Student: The target is a thioesterase domain-containing protein from Micromonosporaceae.

Target sequence: MTPRAGELLEISRTASVQFVRPIMFRVIRTLDWTTYDGWAWLEGYELDAAGDAIARRTVFVQPAGLRRLSPTSPPAHQRTRRRTGTA

Starting minibinder: SKTQKKTMKQLIKLAKVLGDKDGVKMIKRWEKSEEMTFKYKVYIAISILYAPHPGTEVGDSLDELINSVAEGKSDKVILKSVKKIVKYFKKQQ

Here is the predicted structure of the unmutated complex.
Amino acid sequence: MTPRAGELLEISRTASVQFVRPIMFRVIRTLDWTTYDGWAWLEGYELDAAGDAIARRTVFVQPAGLRRLSPTSPPAHQRTRRRTGTA
Amino acid sequence: SKTQKKTMKQLIKLAKVLGDKDGVKMIKRWEKSEEMTFKYKVYIAISILYAPHPGTEVGDSLDELINSVAEGKSDKVILKSVKKIVKYFKKQQ
């Protein structure tokens, strides 16, 4: 499943061999560019260890190989994209 | 630089040698980018070329190449490596 805007990811070689070292990535959007089946172009911010944006990047990844950091086992108080969904 | 431009041209040539028309289009898009560093364009191009070939001789060659880039090999060494890969797979056609 394609990541949603605002999601926090760890992107590693399981998503794309280009990530010899994993990066932290905050999703802006998925692009509708040419791709192979099971691959997606994501635009977003690469983050440093403190969570600050280092660069705005577009990356080529397999969504199935992404690790979702924020929503996988969220503490109740975790800042998330999950807003109060009634709005 | 001229070495960097030639490397990107060789990666596009590899996509053509492999018959990957979608790969050619995607790599050409990144070749034109002025926002991205050379190393980044190379990473993206290798990822594109790798995508249809996991667990193959092509994939193994590209895995070795991306490790060379990550180790900080010079632009000339990277270009030489790409040329060898292109030559090898062109010979198999």
């Amino acid at each position: 499943m394609t990541p949603r805007a605002g999601e926090l990811l760890e992107i590693s070689r399981t998503a794309s061999v280009q990530f010899v070292r994993p990066i932290m990535f905050r999703v802006i959007r998925t692009l509708d560019w040419t791709t192979y089946d099971g691959w997606a172009w994501l635009e977003g911010y690469e983050l440093d260890a403190a969570g600050d944006a280092i660069a705005r990047r577009t990356v080529f990844v397999q969504p199935a190989g992404l690790r979702r950091l924020s929503p996988t086992s969220p503490p109740a108080h975790q800042r998330t994209r999950r807003r109060t969904g009634t709005a | 630089s001229k070495t960097q431009k030639k490397t990107m041209k060789q990666l596009i040539k590899l996509a053509k040698v492999l018959g990957d028309k979608d790969g050619v289009k995607m790599i050409k898009r990144w070749e034109k980018s002025e926002e991205m560093t050379f190393k980044y364009k190379v990473y993206i191009a290798i990822s594109i070329l790798y995508a249809p070939h996991p667990g193959t001789e092509v994939g193994d060659s590209l895995d070795e190449l991306i490790n060379s880039v990550a180790e900080g090999k010079s632009d000339k060494v990277i270009l030489k490596s790409v040329k060898k890969i292109v030559k090898y797979f062109k010979k198999q056609q």

Tutor: Every structure, gain, loss and tie here is a computational estimate, not a measurement.

Student: What is the expected outcome of Met26Phe/Arg29Thr/Asp63Trp relative to the start?

Tutor: Binding is likely impaired. In binder helix 2, Met26 lay against target Thr34, Thr35, Tyr36, Trp41 and Phe60, and Arg29 against target Trp33. In helix 4, Asp63 formed a salt bridge with target Arg13. This candidate cannot be placed reliably, so its contacts are unknown.

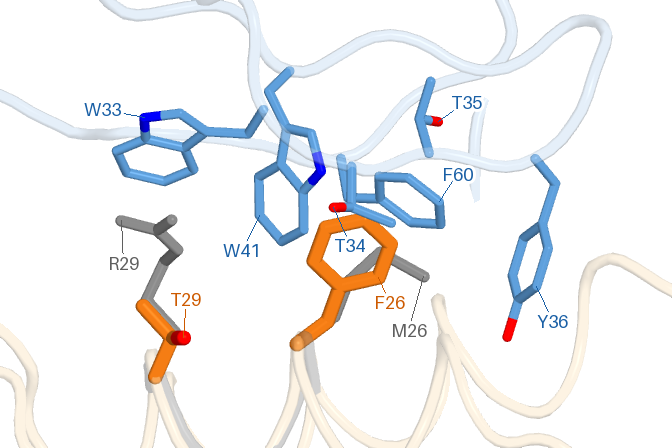
Met26Phe/Arg29Thr overlaid on the starting pose near target Trp33, Tyr36 and Trp41, with old side chains gray, new ones orange and target residues blue. Here and below, any dashes link polar atoms that lie close in one sampled model; only those that persist from model to model count as bonds in the text.

Student: Does Asp22Lys/Trp30Val improve binding, or is it a liability?

Tutor: It greatly improves predicted binding and becomes the working design. In helix 2, Lys22 keeps the contacts with target Thr34 and Tyr36 and adds a hydrogen bond to target Thr35's backbone. Trp30 leaned on target Trp33, Trp41 and Thr58, whereas Val30 only grazes Trp41. The new bond or reduced crowding could explain the gain.

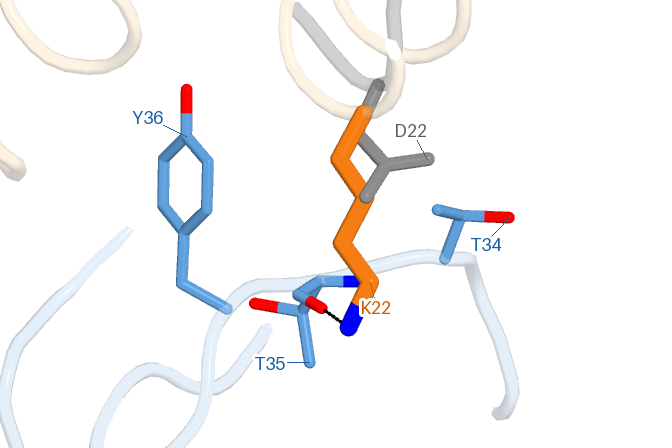
Asp22Lys beside target Thr34, Thr35 and Tyr36.

Student: Is binding worse or better with Asp20Met/Arg29Ile/Ser47Leu?

Tutor: Far worse, by prediction. The binder's loop residue Asp20 hydrogen-bonded to target Tyr36, and Ser47 in helix 3 to target Ser16 and Gln18. Their nonpolar replacements lose those bonds and hardly reach the surface, which probably matters more than Ile29, still resting on target Trp33.

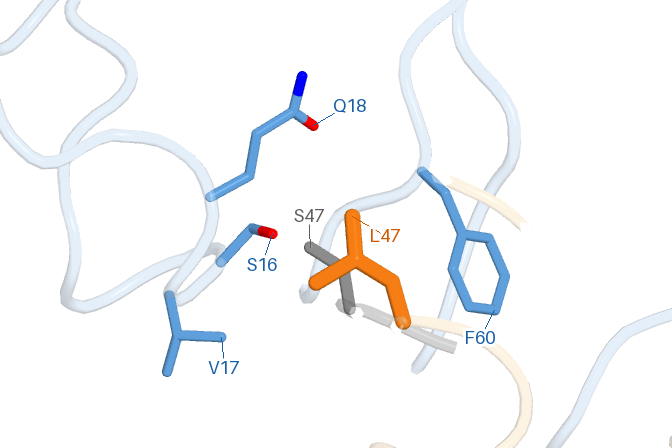
Ser47Leu beside target Ser16, Val17 and Gln18.

Student: Is it correct that Lys22Gly/Arg29Val/Ser47Val outperforms the working design?

Tutor: No, it is predicted to underperform badly. Binder Val29 still meets target Trp33, but Gly22 has no side chain to bond with target Thr35. Binder Val47 touches target Gln18 without serine's hydrogen bonds. Either loss could be costly.

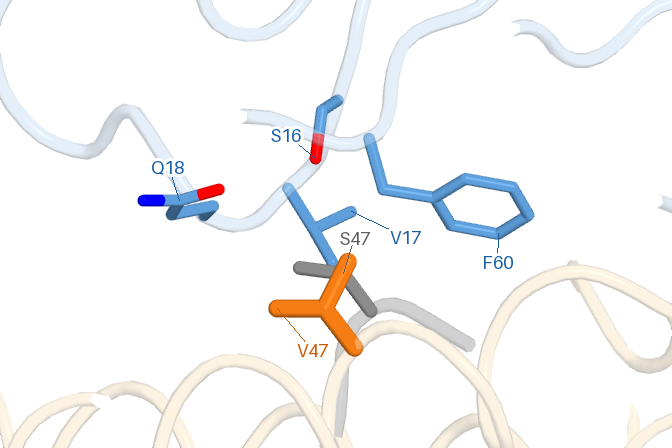
Ser47Val near target Ser16 and Gln18.

Student: True or false: Arg29Glu/Ile48Leu/Ile66Val binds less tightly than the working design.

Tutor: True, far less tightly in the model. Binder Glu29 leaves target Trp33. Leu48 in helix 3 keeps target Trp41 and Phe60 but loses both packing and a backbone hydrogen bond with Tyr36. Binder Met26 also sheds contacts, suggesting a disturbed fit, while Val66 in helix 4 keeps its partners.

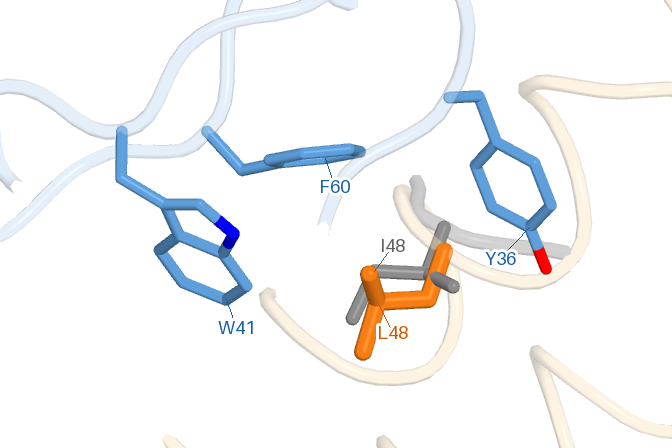
Ile48Leu among target Tyr36, Trp41 and Phe60.

Student: What should I expect from Lys22Gly/Ala51Ser?

Tutor: Likely much weaker binding. Binder Gly22 gives up lysine's hold on the target's Thr34–Tyr36 loop. Ser51 in helix 3 sits against target Tyr36 and Trp39 as alanine did, though its hydroxyl may suit those rings poorly.

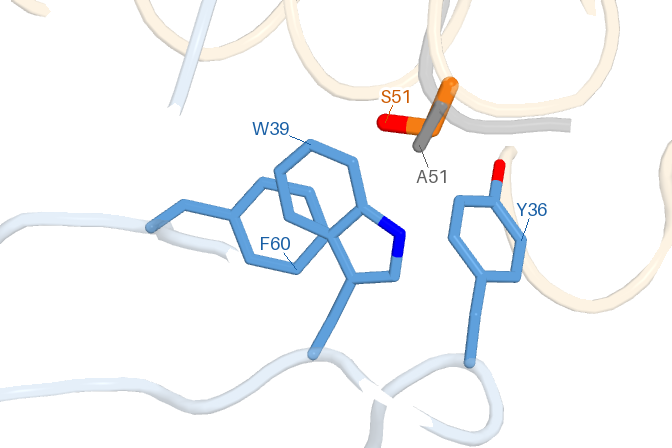
Ala51Ser near target Tyr36, Trp39 and Phe60.

Student: Does Tyr43Glu/Asp63Leu help, or is it a liability?

Tutor: It improves predicted binding, and both edits carry forward. Binder Leu63 trades the salt bridge with target Arg13 for nonpolar contact with target Val17. Glu43 in helix 3 only brushes target Gln18, where tyrosine packed. Covering valine may be worth more than the charge pair, but neither edit appears alone.

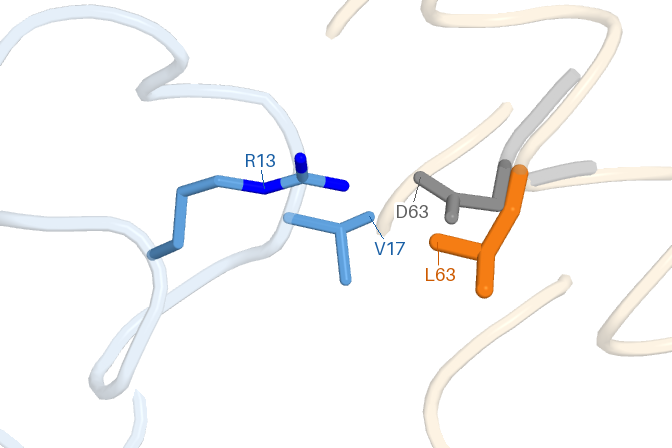
Asp63Leu with target Arg13 and Val17.

Student: Is binding worse or better with Met26Gln/Ile44Trp?

Tutor: The prediction is far worse. Binder Gln26 hydrogen-bonds to target Thr35 and Trp41 but abandons methionine's packing against the aromatic rings. In helix 3, Trp44 swaps target Trp41 for Gln18, Phe19, Val59 and Phe60. The new contacts apparently cannot replace the old fit.

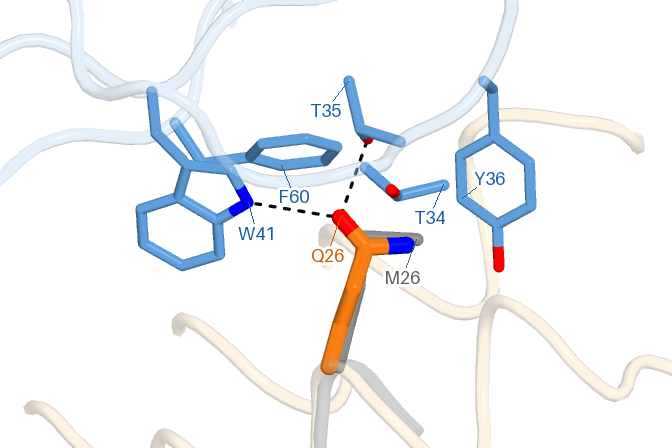
Met26Gln near target Thr35, Tyr36 and Trp41.

Student: Would you say Asp20Met/Met26Gln/Ala51Met outperforms the working design?

Tutor: No, its computed binding falls far short. Binder Met20 loses the bond to target Tyr36, and Gln26 holds only target Thr34's backbone. Binder Met51 retains target Tyr36 and Trp39, but Lys22 slips off target Thr34 and Thr35. The grip on this loop seems broadly loosened.

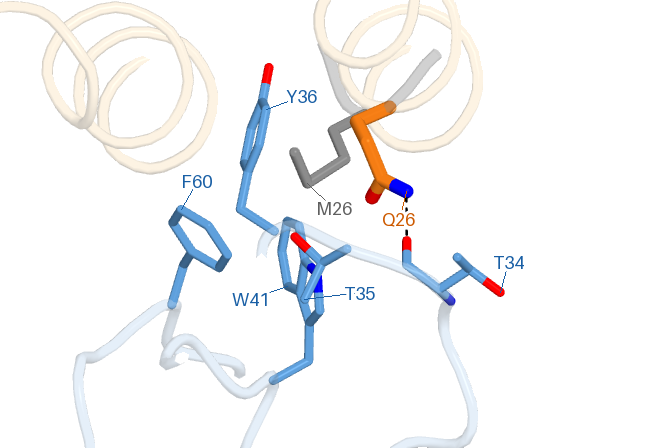
Met26Gln near target Thr34, Tyr36 and Phe60.

Student: True or false: Ile44Phe/Pro52Glu/Leu63Glu weakens binding.

Tutor: True, and the predicted drop is large. Binder Phe44 adds target Thr58, Val59 and Phe60, Glu63 regains the bridge to target Arg13, and loop residue Glu52 still touches target Tyr36. These contacts don't explain the drop, though losing proline's rigidity might contribute.

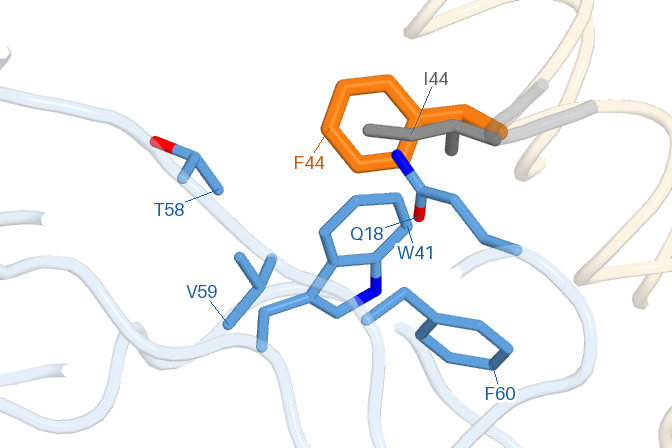
Ile44Phe with target Trp41, Thr58, Val59 and Phe60.

Student: How is Met26Ile/Arg29Lys/Ile48Val expected to compare?

Tutor: Binding is likely much impaired. Binder Lys29 stays on target Trp33, but Ile26 loses target Thr35 and Phe60. The smaller binder Val48 keeps its aromatic neighbours without the backbone bond to target Tyr36. This patch seems to need shape as well as hydrophobicity.

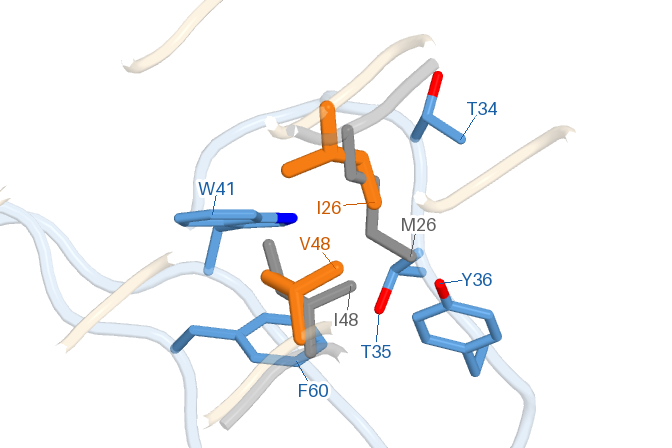
Met26Ile/Ile48Val among target Tyr36, Trp41 and Phe60.

Student: Is Ser47Tyr/Ala51Phe/Pro52Leu an improvement or a liability?

Tutor: A severe predicted liability. Binder Tyr47 lies on target Val17 and Gln18 but loses the bond to Ser16. Binder Phe51 leaves target Tyr36 and gains Val17 and Phe60, while binder Leu52 keeps proline's partner. The bulky rings may keep helix 3 from seating well.

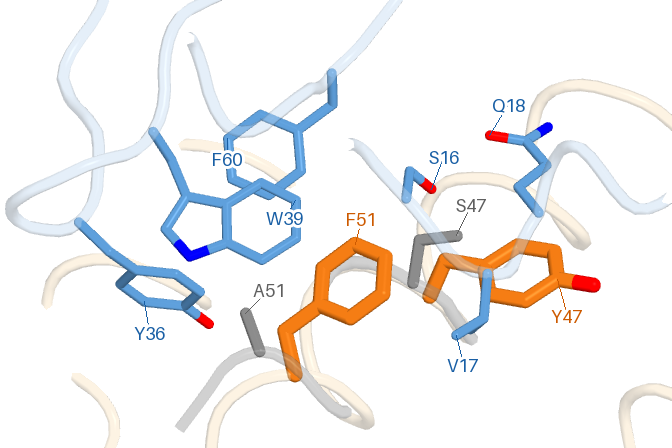
Ser47Tyr/Ala51Phe near target Ser16, Val17, Tyr36 and Trp39.

Student: Does Ala51Ile/Ile66Phe make binding worse or better?

Tutor: Worse, as modelled. Binder Ile51 adds contact with target Phe60, and Phe66 meets target Gln18 as isoleucine did. However, binder Ser47 loses its bond to target Ser16, perhaps because the added bulk shifts the helix.

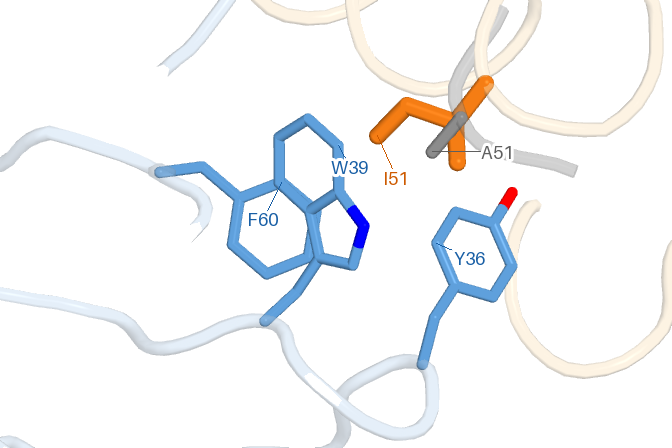
Ala51Ile with target Tyr36, Trp39 and Phe60.

Student: Is it correct that Tyr40Gln/Ile44Asn/Asp75Glu outperforms the working design?

Tutor: Yes, it is predicted to, and all three edits are kept. Binder Asn44 stays against target Trp41 and adds hydrogen bonds to target Gln18 and the backbones of Thr58 and Phe60. An amide both donates and accepts such bonds, plausibly suiting that strand. In helix 3, Gln40 gives up tyrosine's bond to target Thr58 and most contact with Arg57. Glu75 in helix 5 makes no lasting contact. Asn44 is the likeliest contributor, but it isn't isolated.

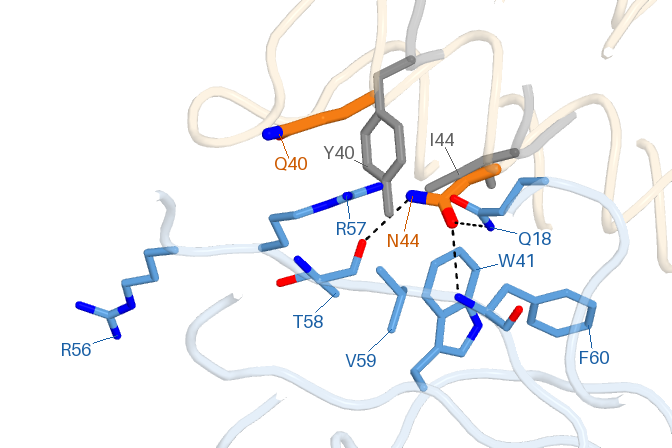
Tyr40Gln/Ile44Asn beside target Gln18, Trp41 and the Arg56–Phe60 stretch.

Student: True or false: Lys22Arg/Glu43Lys/Leu63Phe binds less tightly.

Tutor: False; predicted binding is roughly equal, so the working design stays. Binder Arg22 keeps the bond to target Thr35 and gains a salt bridge with Asp37, while binder Phe63 covers target Arg13 as well as Val17. Binder Glu43 now pairs with target Arg57, so Lys43 turns attraction into repulsion. The effects may cancel.

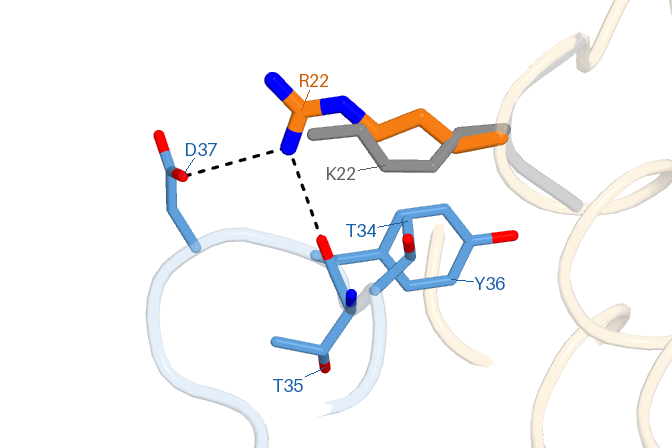
Lys22Arg with target Thr35, Tyr36 and Asp37.

Student: What is the expected result of Pro52Trp/Ile66Tyr?

Tutor: Likely far weaker binding. Binder Trp52 remains on target Tyr36. Binder Tyr66 keeps target Gln18 and Val20 and bonds to Gln18's backbone, but binder Ser47 loses its own bond there. Binder Asn44 and Asn67 also lose bonds to target Phe60 and Arg13, respectively.

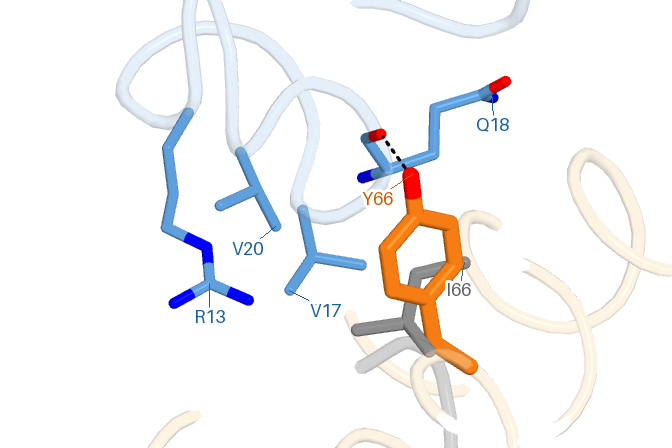
Ile66Tyr near target Arg13, Gln18 and Val20.

Student: Does Asp20Leu/Ile66Tyr improve binding, or is it a liability?

Tutor: It is a major predicted liability. Binder Leu20 cannot make aspartate's bond to target Tyr36. Binder Tyr66 again bonds to target Gln18, and the same surrounding bonds disappear, suggesting that tyrosine disrupts this network.

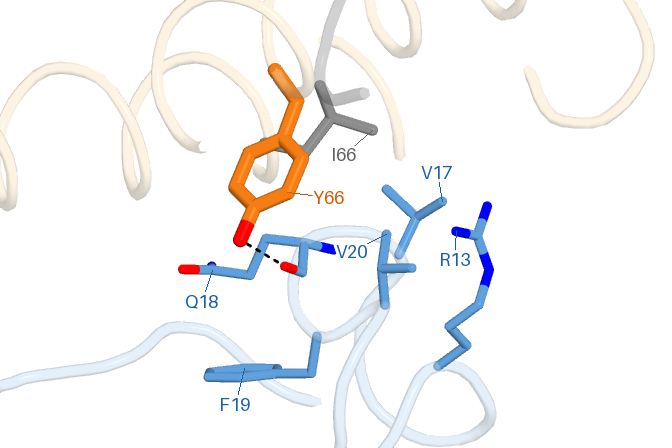
Ile66Tyr with target Gln18, Phe19 and Val20.

Student: Which candidate is best overall?

Tutor: The one carrying Asp22Lys/Trp30Val/Tyr40Gln/Tyr43Glu/Ile44Asn/Asp63Leu/Asp75Glu. Its predicted binding is far better than the start's, with a confidently modelled interface.

Final sequence: SKTQKKTMKQLIKLAKVLGDKKGVKMIKRVEKSEEMTFKQKVENAISILYAPHPGTEVGDSLLELINSVAEGKSEKVILKSVKKIVKYFKKQQ

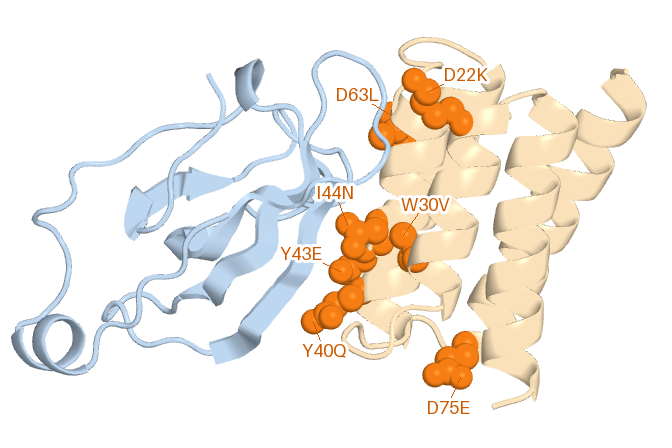
The final complex, with the target pale blue, the binder pale orange and side chains that differ from the start as orange spheres.

Student: What does this target want from a binder?

Tutor: The edits come in groups, so each preference is an inference. Around target Tyr36, Trp39, Trp41 and Phe60, the predictions favor closely fitting nonpolar binder residues: Met26, Val30, Ile48, a small Ala51 and Pro52. Binder Leu63 and Ile66 similarly cover target Val17 and Val20.

They also favor well-placed polar binder groups: Asp20 for target Tyr36, lysine or arginine at 22 for target Thr35's backbone, Asn44 for the target's Thr58–Phe60 strand, and Ser47 for target Ser16 and Gln18.

They disfavor candidates with glycine at binder position 22, nonpolar replacements at 20 or 47, reshaping at 26, 48 or 52, or added bulk at 51 or 66. A new contact appears to be worth little when it displaces ones that already fit.